Client: A tryptophan sits on a strand of this site, among loops rich in acidic residues. The target is a bacterial recombinase zinc beta ribbon domain-containing protein.

Target sequence: MILGKCPYCSDGNVEVRDKEVSGKKVKLYACSNAHWKTEDGELFELRDDASCEFRIWQNALGKYGKWLTYKEVRELLENETIEVELLSKKYGKKVYYKKFITLNPEYGVSVIWD

Starting minibinder: QIKIKIIIKIYKKIIKKLIDIYYENGKITEKEQNRLDRKAERLIANAIAIQGDDDDNEEKMIRIMNKILKKIERKIKKIIQ

The two are predicted to dock like this:
Amino acid sequence: MILGKCPYCSDGNVEVRDKEVSGKKVKLYACSNAHWKTEDGELFELRDDASCEFRIWQNALGKYGKWLTYKEVRELLENETIEVELLSKKYGKKVYYKKFITLNPEYGVSVIWD
Amino acid sequence: QIKIKIIIKIYKKIIKKLIDIYYENGKITEKEQNRLDRKAERLIANAIAIQGDDDDNEEKMIRIMNKILKKIERKIKKIIQ
Repeated sequence: MILGKCPYCSDGNVEVRDKEVSGKKVKLYACSNAHWKTEDGELFELRDDASCEFRIWQNALGKYGKWLTYKEVRELLENETIEVELLSKKYGKKVYYKKFITLNPEYGVSVIWD
Repeated sequence: QIKIKIIIKIYKKIIKKLIDIYYENGKITEKEQNRLDRKAERLIANAIAIQGDDDDNEEKMIRIMNKILKKIERKIKKIIQ
């Protein structure tokens, strides 16, 4: 399944790949030119023959209670920046807040804190 | 969260020092040093990204960082061999 054009290479498309990370099923939204390998399901290494490194882990914002959906990733690829609802735990309480998230070449996605 | 950031910072320094020592001792080239640096940075970035909702799991982060350190060390030894 293709979610959109890769933002960092001229001929790549962002694909949905099924991964298992520490025994959990996690989607990897990766450029078709980015190839990841693992021997243990914990340490993921970019293959030497990859020409791109762009990817977004589905659970990248998991510490904020957000697992990225296909729709959210499509919107990120189309618009670069989208608004999402994030969860914070402060003083033992859950607090929901809206933040913009944006594409990031190193981490795939990052939160804009302002 | 703060302890995770400290763990990452410490391991980044350890890994960088390891690579630099081998370069300074003439055991690897500058090109090999740069490739190892980029590989380490990418491995660390992935480890941070997939931590996800386990961002306060210090034991898991330490285990993964030790795996990264060992992988870099093994790659250096293959170059020298």

Consultant: That tryptophan is Trp57, which meets Asn46 and Ile50 on the binder's second helix. The third helix turns basic side chains toward the target's Asp40, Glu42 and Glu45. All structures and binding effects here are computed, and none has been tested experimentally.

Client: What does Lys39Arg + Arg63Leu do?

Consultant: It is predicted to impair binding. On helix 2, Arg39 keeps the salt bridge to target Asp48 but loses Glu45. On helix 3, Leu63 gives up the bridge to target Glu42. Reduced charge pairing is a plausible cause.

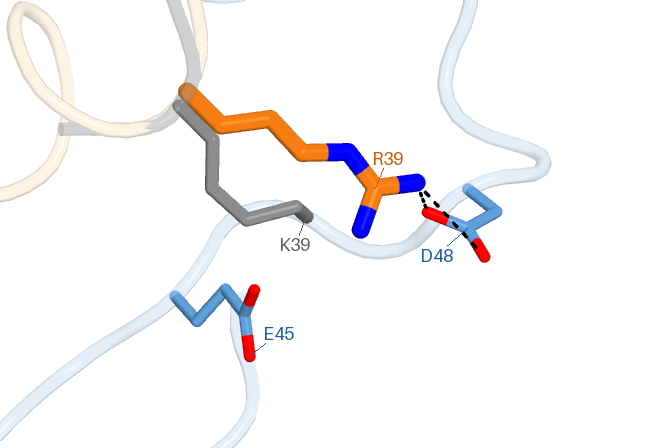
Lys39Arg near target Glu45 and Asp48, with the old side chain gray, the new one orange and target residues blue. Each close-up shows one of several predicted models, with close polar atoms joined by dashes; the text goes by what most predictions agree on, which may be fewer bonds.

Client: And Arg42Lys + Leu43Arg + Ala45Lys, all on helix 2?

Consultant: This candidate is a far poorer predicted binder. Lys42 loses arginine's packing against target Leu46 and its bridge to Glu53. Arg43 pairs with target Glu45 but leaves target Leu43, while binder Lys39 and Lys75 lose their bridges to that glutamate. Lys45 does pair with target Glu106, so extra positive charge seems insufficient by itself.

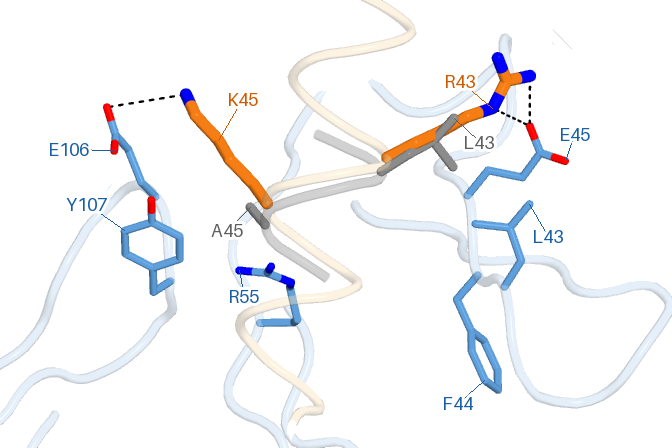
Ala45Lys and Leu43Arg beside target Leu43, Glu45, Glu106 and Tyr107.

Client: How about Ile50Leu + Gln51His, at that helix's end?

Consultant: The predicted effect is positive, and this becomes the parent sequence, the base for further mutations. Leu50 keeps the hydrophobic contacts with target Val21, Phe44 and Trp57, and its backbone hydrogen-bonds to Asn59. Where Gln51 has no stable partner, His51 rests against target Glu42 and hydrogen-bonds to its backbone. These gains appear to outweigh polar contacts lost elsewhere, though neither mutation is isolated.

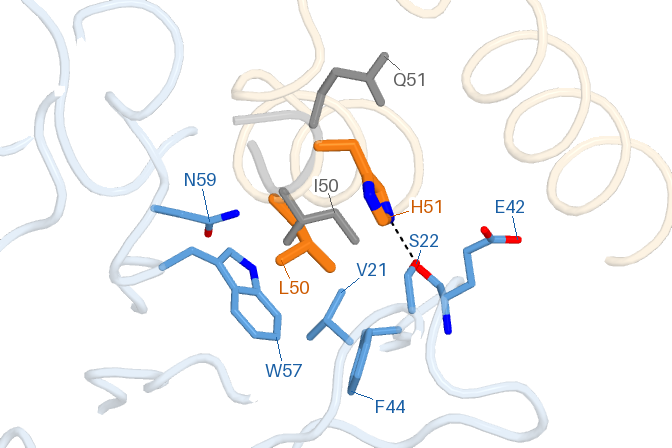
Ile50Leu and Gln51His with target Val21, Glu42, Phe44, Trp57 and Asn59.

Client: What follows from Leu50Val + Asp53Tyr?

Consultant: The pair is predicted to be harmful. The shorter valine no longer reaches target Phe44, perhaps leaving that patch underfilled. In the adjoining binder loop, Tyr53 leans on target Lys63, replacing aspartate's contacts with Asn59 and Gly62.

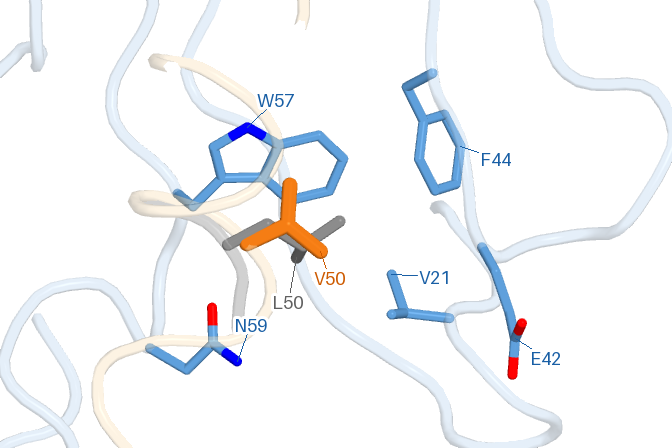
Leu50Val facing target Val21, Phe44 and Trp57.

Client: And Leu50Ile + Gly52Phe + Asp53Phe?

Consultant: The predicted effect is strongly negative. Ile50 keeps leucine's partners, but neither loop phenylalanine finds a firm contact. The binder shifts, and its Arg42 and Leu43 come away from target Trp36 and Leu43, respectively. Bulky rings may suit this loop poorly.

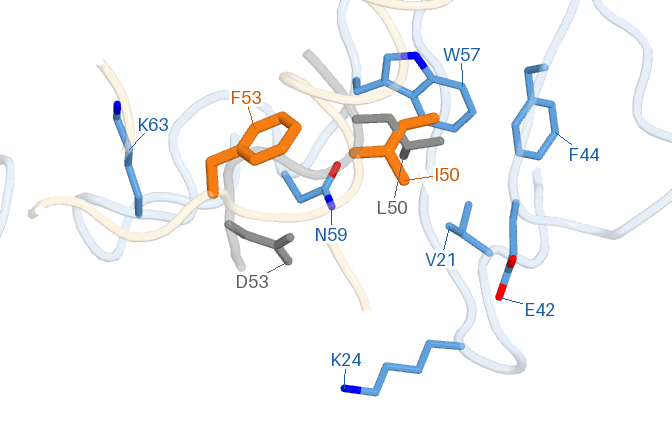
Leu50Ile and Asp53Phe near target Val21, Phe44, Trp57 and Lys63.

Client: What about Thr29Ser + Ala49Val + Lys71Leu?

Consultant: This is a better predicted binder, and all three mutations join the parent sequence. On helix 2, Val49 settles against target Trp57, Ala60 and Tyr107, which alanine only grazes. Ser29, in a loop, makes no lasting contact. Leu71, on helix 3, surrenders a bridge to target Glu45, while binder Lys39 regains one and Arg38 pairs with target Glu53. Fuller hydrophobic packing by valine is a reasonable explanation, but the credit belongs to the set.

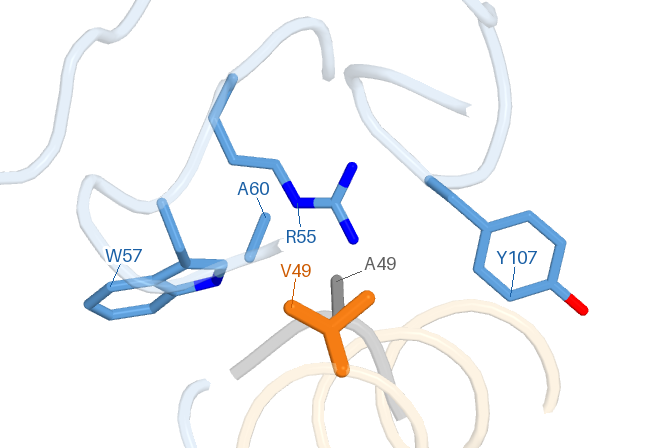
Ala49Val among target Arg55, Trp57, Ala60 and Tyr107.

Client: How does Ala45Tyr + Lys75Asn compare?

Consultant: Predicted binding is essentially unchanged. Tyr45 still touches target Tyr107, adding a hydrogen bond to its backbone and contact with Arg55. Asn75, on helix 3, loses the bridge to target Glu45 but also removes a positive charge near target Lys37. The changes may cancel.

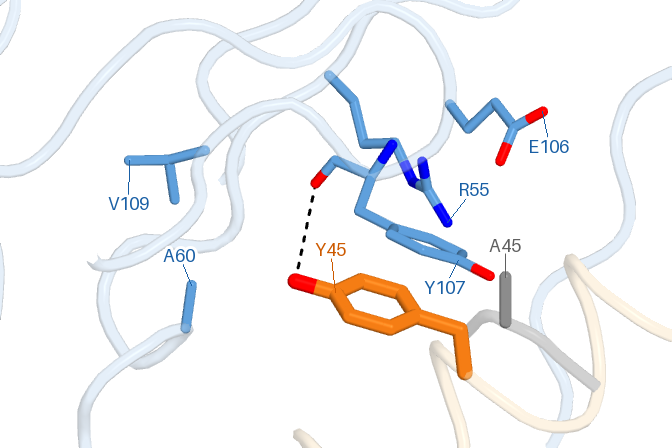
Ala45Tyr beside target Arg55 and Tyr107.

Client: And Gln1Thr + Leu43Gln?

Consultant: They are predicted to impair binding severely. Binder position 1 has no steady partner either way. Gln43 trades packing against target Glu45 for a hydrogen bond to the Phe44 backbone, and binder Arg42 leaves target Trp36. Together with the Leu43Arg candidate, this suggests the position prefers a nonpolar side chain.

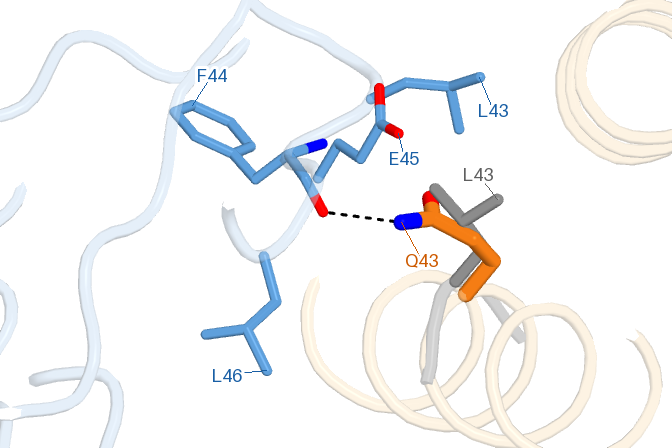
Leu43Gln with target Leu43, Phe44, Glu45 and Leu46.

Client: What happens with Val49Asp + His51Tyr?

Consultant: The pair is predicted to be harmless but no help, so the parent sequence stays. Asp49 loses target Tyr107, yet keeps Trp57 and Ala60 and pairs with Arg55, which may compensate for placing a charge there. Tyr51 preserves the bond to the target's Glu42 backbone and reaches Val21 and Ser22.

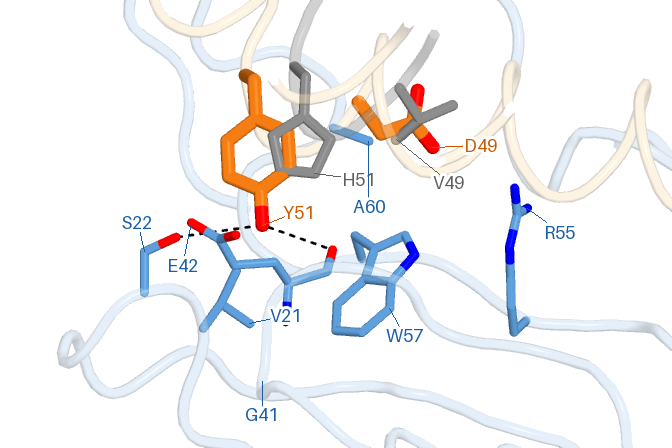
Val49Asp and His51Tyr near target Val21, Ser22, Glu42, Arg55 and Trp57.

Client: And Gln1Tyr + Ile68Trp?

Consultant: That gives a much poorer predicted binder. Tyr1 engages nothing consistently, and Trp68, on helix 3, touches target Leu43 just as isoleucine does. However, binder Lys67 loses that same leucine and binder Arg42 loses target Trp36, so the large ring may disturb neighboring packing.

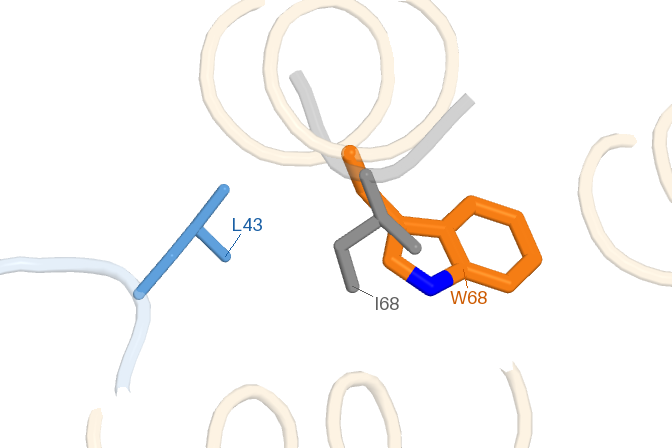
Ile68Trp against target Leu43.

Client: How does Ala45Ile + Asn46Trp + Arg63Tyr fare?

Consultant: It is predicted to be very harmful. Asn46 hydrogen-bonds to target Arg55, Trp57 and the Phe44 backbone, whereas tryptophan offers only packing, and binder Leu50 loses target Phe44. Ile45 adds contact with target Glu106, and Tyr63 exchanges the salt bridge to target Glu42 for a hydrogen bond. Losing asparagine's polar network is a likely contributor.

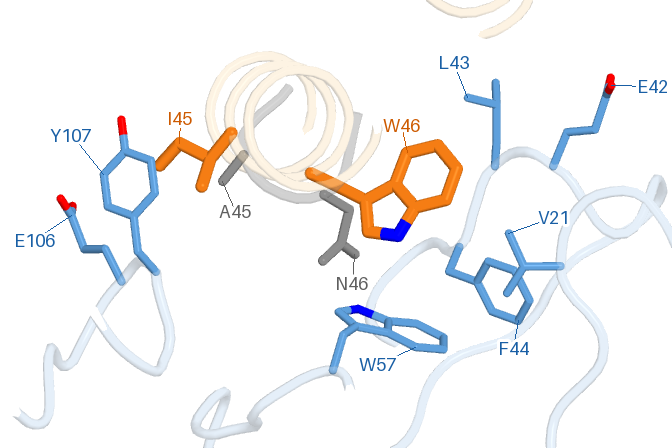
Asn46Trp and Ala45Ile with target Phe44, Trp57, Glu106 and Tyr107.

Client: What of Arg38Leu + Ile48Val + Val49Tyr?

Consultant: The predicted effect is negative. Along helix 2, Leu38 cannot form the bridge to target Glu53, and Val48 falls short of target Tyr107. Tyr49 hydrogen-bonds to the target's Val109 backbone but abandons Trp57. Any of these losses could matter.

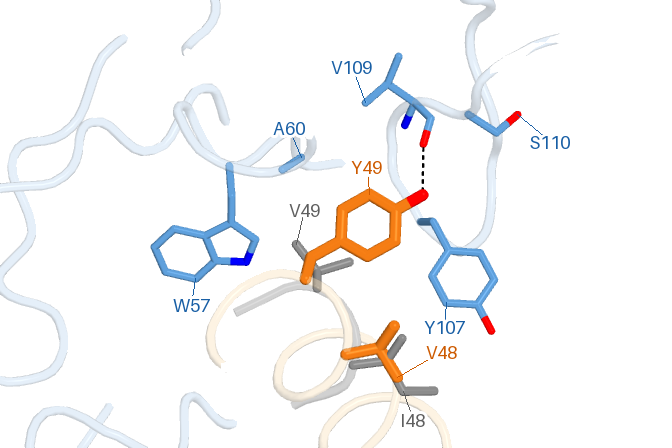
Val49Tyr and Ile48Val near target Trp57, Ala60, Tyr107 and Val109.

Client: And Lys39Gln + Asn57Asp + Leu71Lys?

Consultant: The predicted effect is neutral, and none is carried forward. Gln39 loses the bridges to target Glu45 and Asp48, but the restored Lys71 pairs with target Glu39 and Glu45, and binder Arg35 picks up target Asp48. The loop residue Asp57 has no regular partner. Charge pairing seems simply to be redistributed.

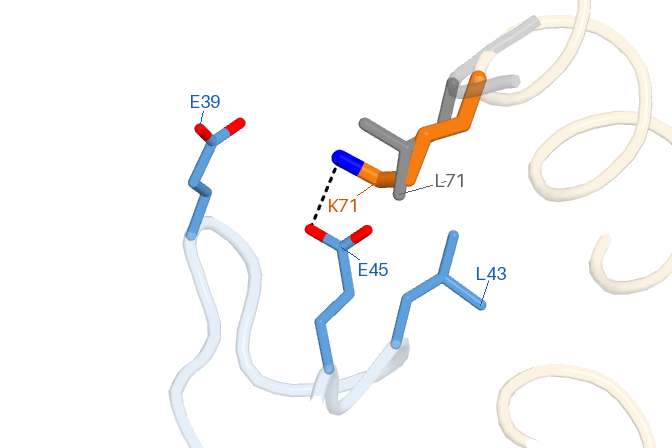
Leu71Lys beside target Glu39, Leu43 and Glu45.

Client: What does Ala45Tyr + Leu50Gln + Leu71Arg give?

Consultant: A far poorer predicted binder. Gln50 retains target Val21, Phe44 and Trp57 and gains hydrogen bonds, but burying an amide on that hydrophobic patch is probably costly. Arg71 pairs with target Glu45 while approaching the like charge of Lys37, and binder Lys39 loses its bridge to that glutamate. Tyr45 adds contact with target Glu106.

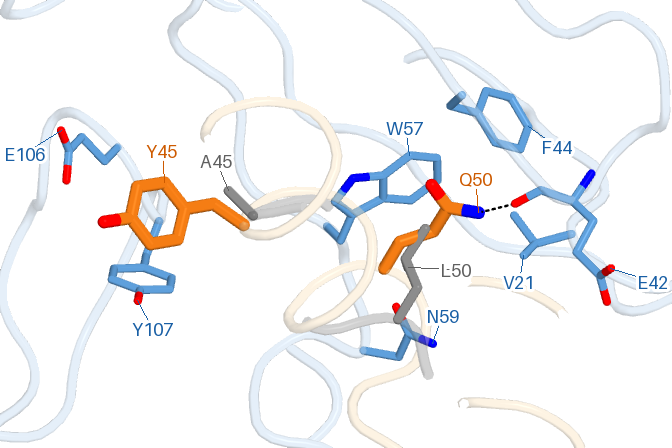
Leu50Gln and Ala45Tyr with target Val21, Phe44, Trp57 and Tyr107.

Client: How about Gln1Ser + Val49Lys + Lys67Leu?

Consultant: This combination is predicted to impair binding. Like tyrosine there, Lys49 reaches the target's Val109 backbone and loses Trp57. Leu67, on helix 3, stays against target Leu43 but forfeits the bridges to Asp40 and Glu42. Ser1 forms no stable contact, so the other two are likelier causes.

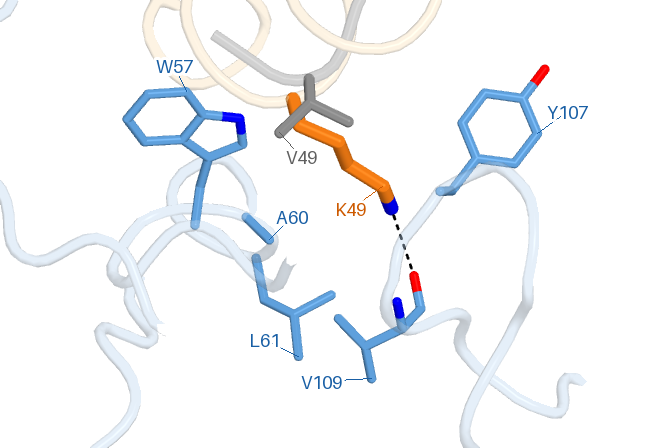
Val49Lys among target Trp57, Ala60, Tyr107 and Val109.

Client: And Ile48Phe + Leu50Met?

Consultant: They are predicted to be harmful. Phe48 keeps target Tyr107, and Met50 keeps leucine's partners while adding target Glu42, so their own contacts do not explain the result. Indirect losses may: binder Val49 leaves target Trp57, and binder Arg42 leaves target Trp36.

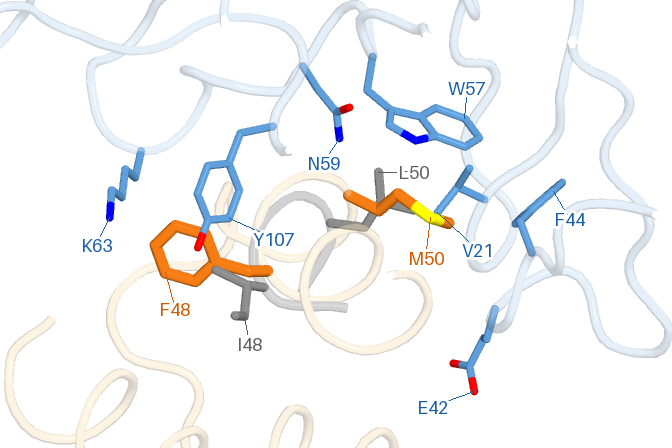
Leu50Met and Ile48Phe near target Val21, Phe44, Trp57 and Tyr107.

Client: Which candidate is best overall?

Consultant: The one carrying Thr29Ser + Ala49Val + Ile50Leu + Gln51His + Lys71Leu, a far better predicted binder than the start.

Its sequence: QIKIKIIIKIYKKIIKKLIDIYYENGKISEKEQNRLDRKAERLIANAIVLHGDDDDNEEKMIRIMNKILKLIERKIKKIIQ

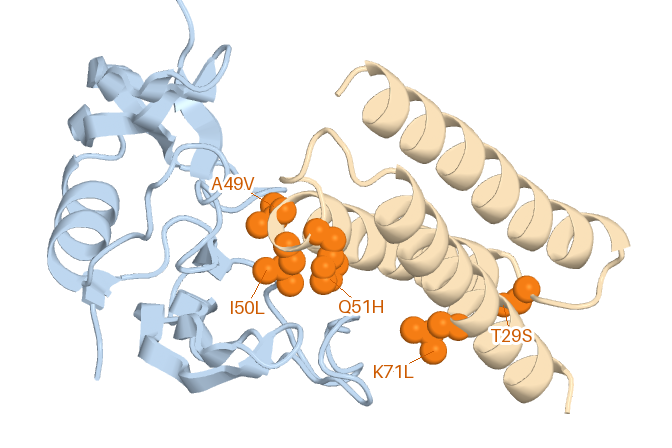
The final complex, with the target pale blue, the binder pale orange and side chains that differ from the start as orange spheres.

Client: So what does this target want from a binder?

Consultant: The predictions favor a helix with a compact hydrogen-bonding residue, Asn46, flanked by medium-sized nonpolar ones. Binder Leu50 covers target Val21, Phe44 and Trp57, binder Val49 meets target Trp57, Ala60 and Tyr107, and binder Leu43, Ile48 and Ile68 extend the packing. At binder position 51, histidine or tyrosine can bond to the target's Glu42 backbone.

Around that center, they favor basic side chains facing the target's acids, notably binder Arg38, Arg42, Arg63 and Lys67. The charges at binder positions 39, 71 and 75 look more negotiable.

They disfavor tryptophan at binder positions 46 and 68, polar replacements at 43 and 50, aromatic rings at 52 and 53, and long side chains at 49 that lose target Trp57. Because every candidate combines mutations, each of these preferences remains an inference.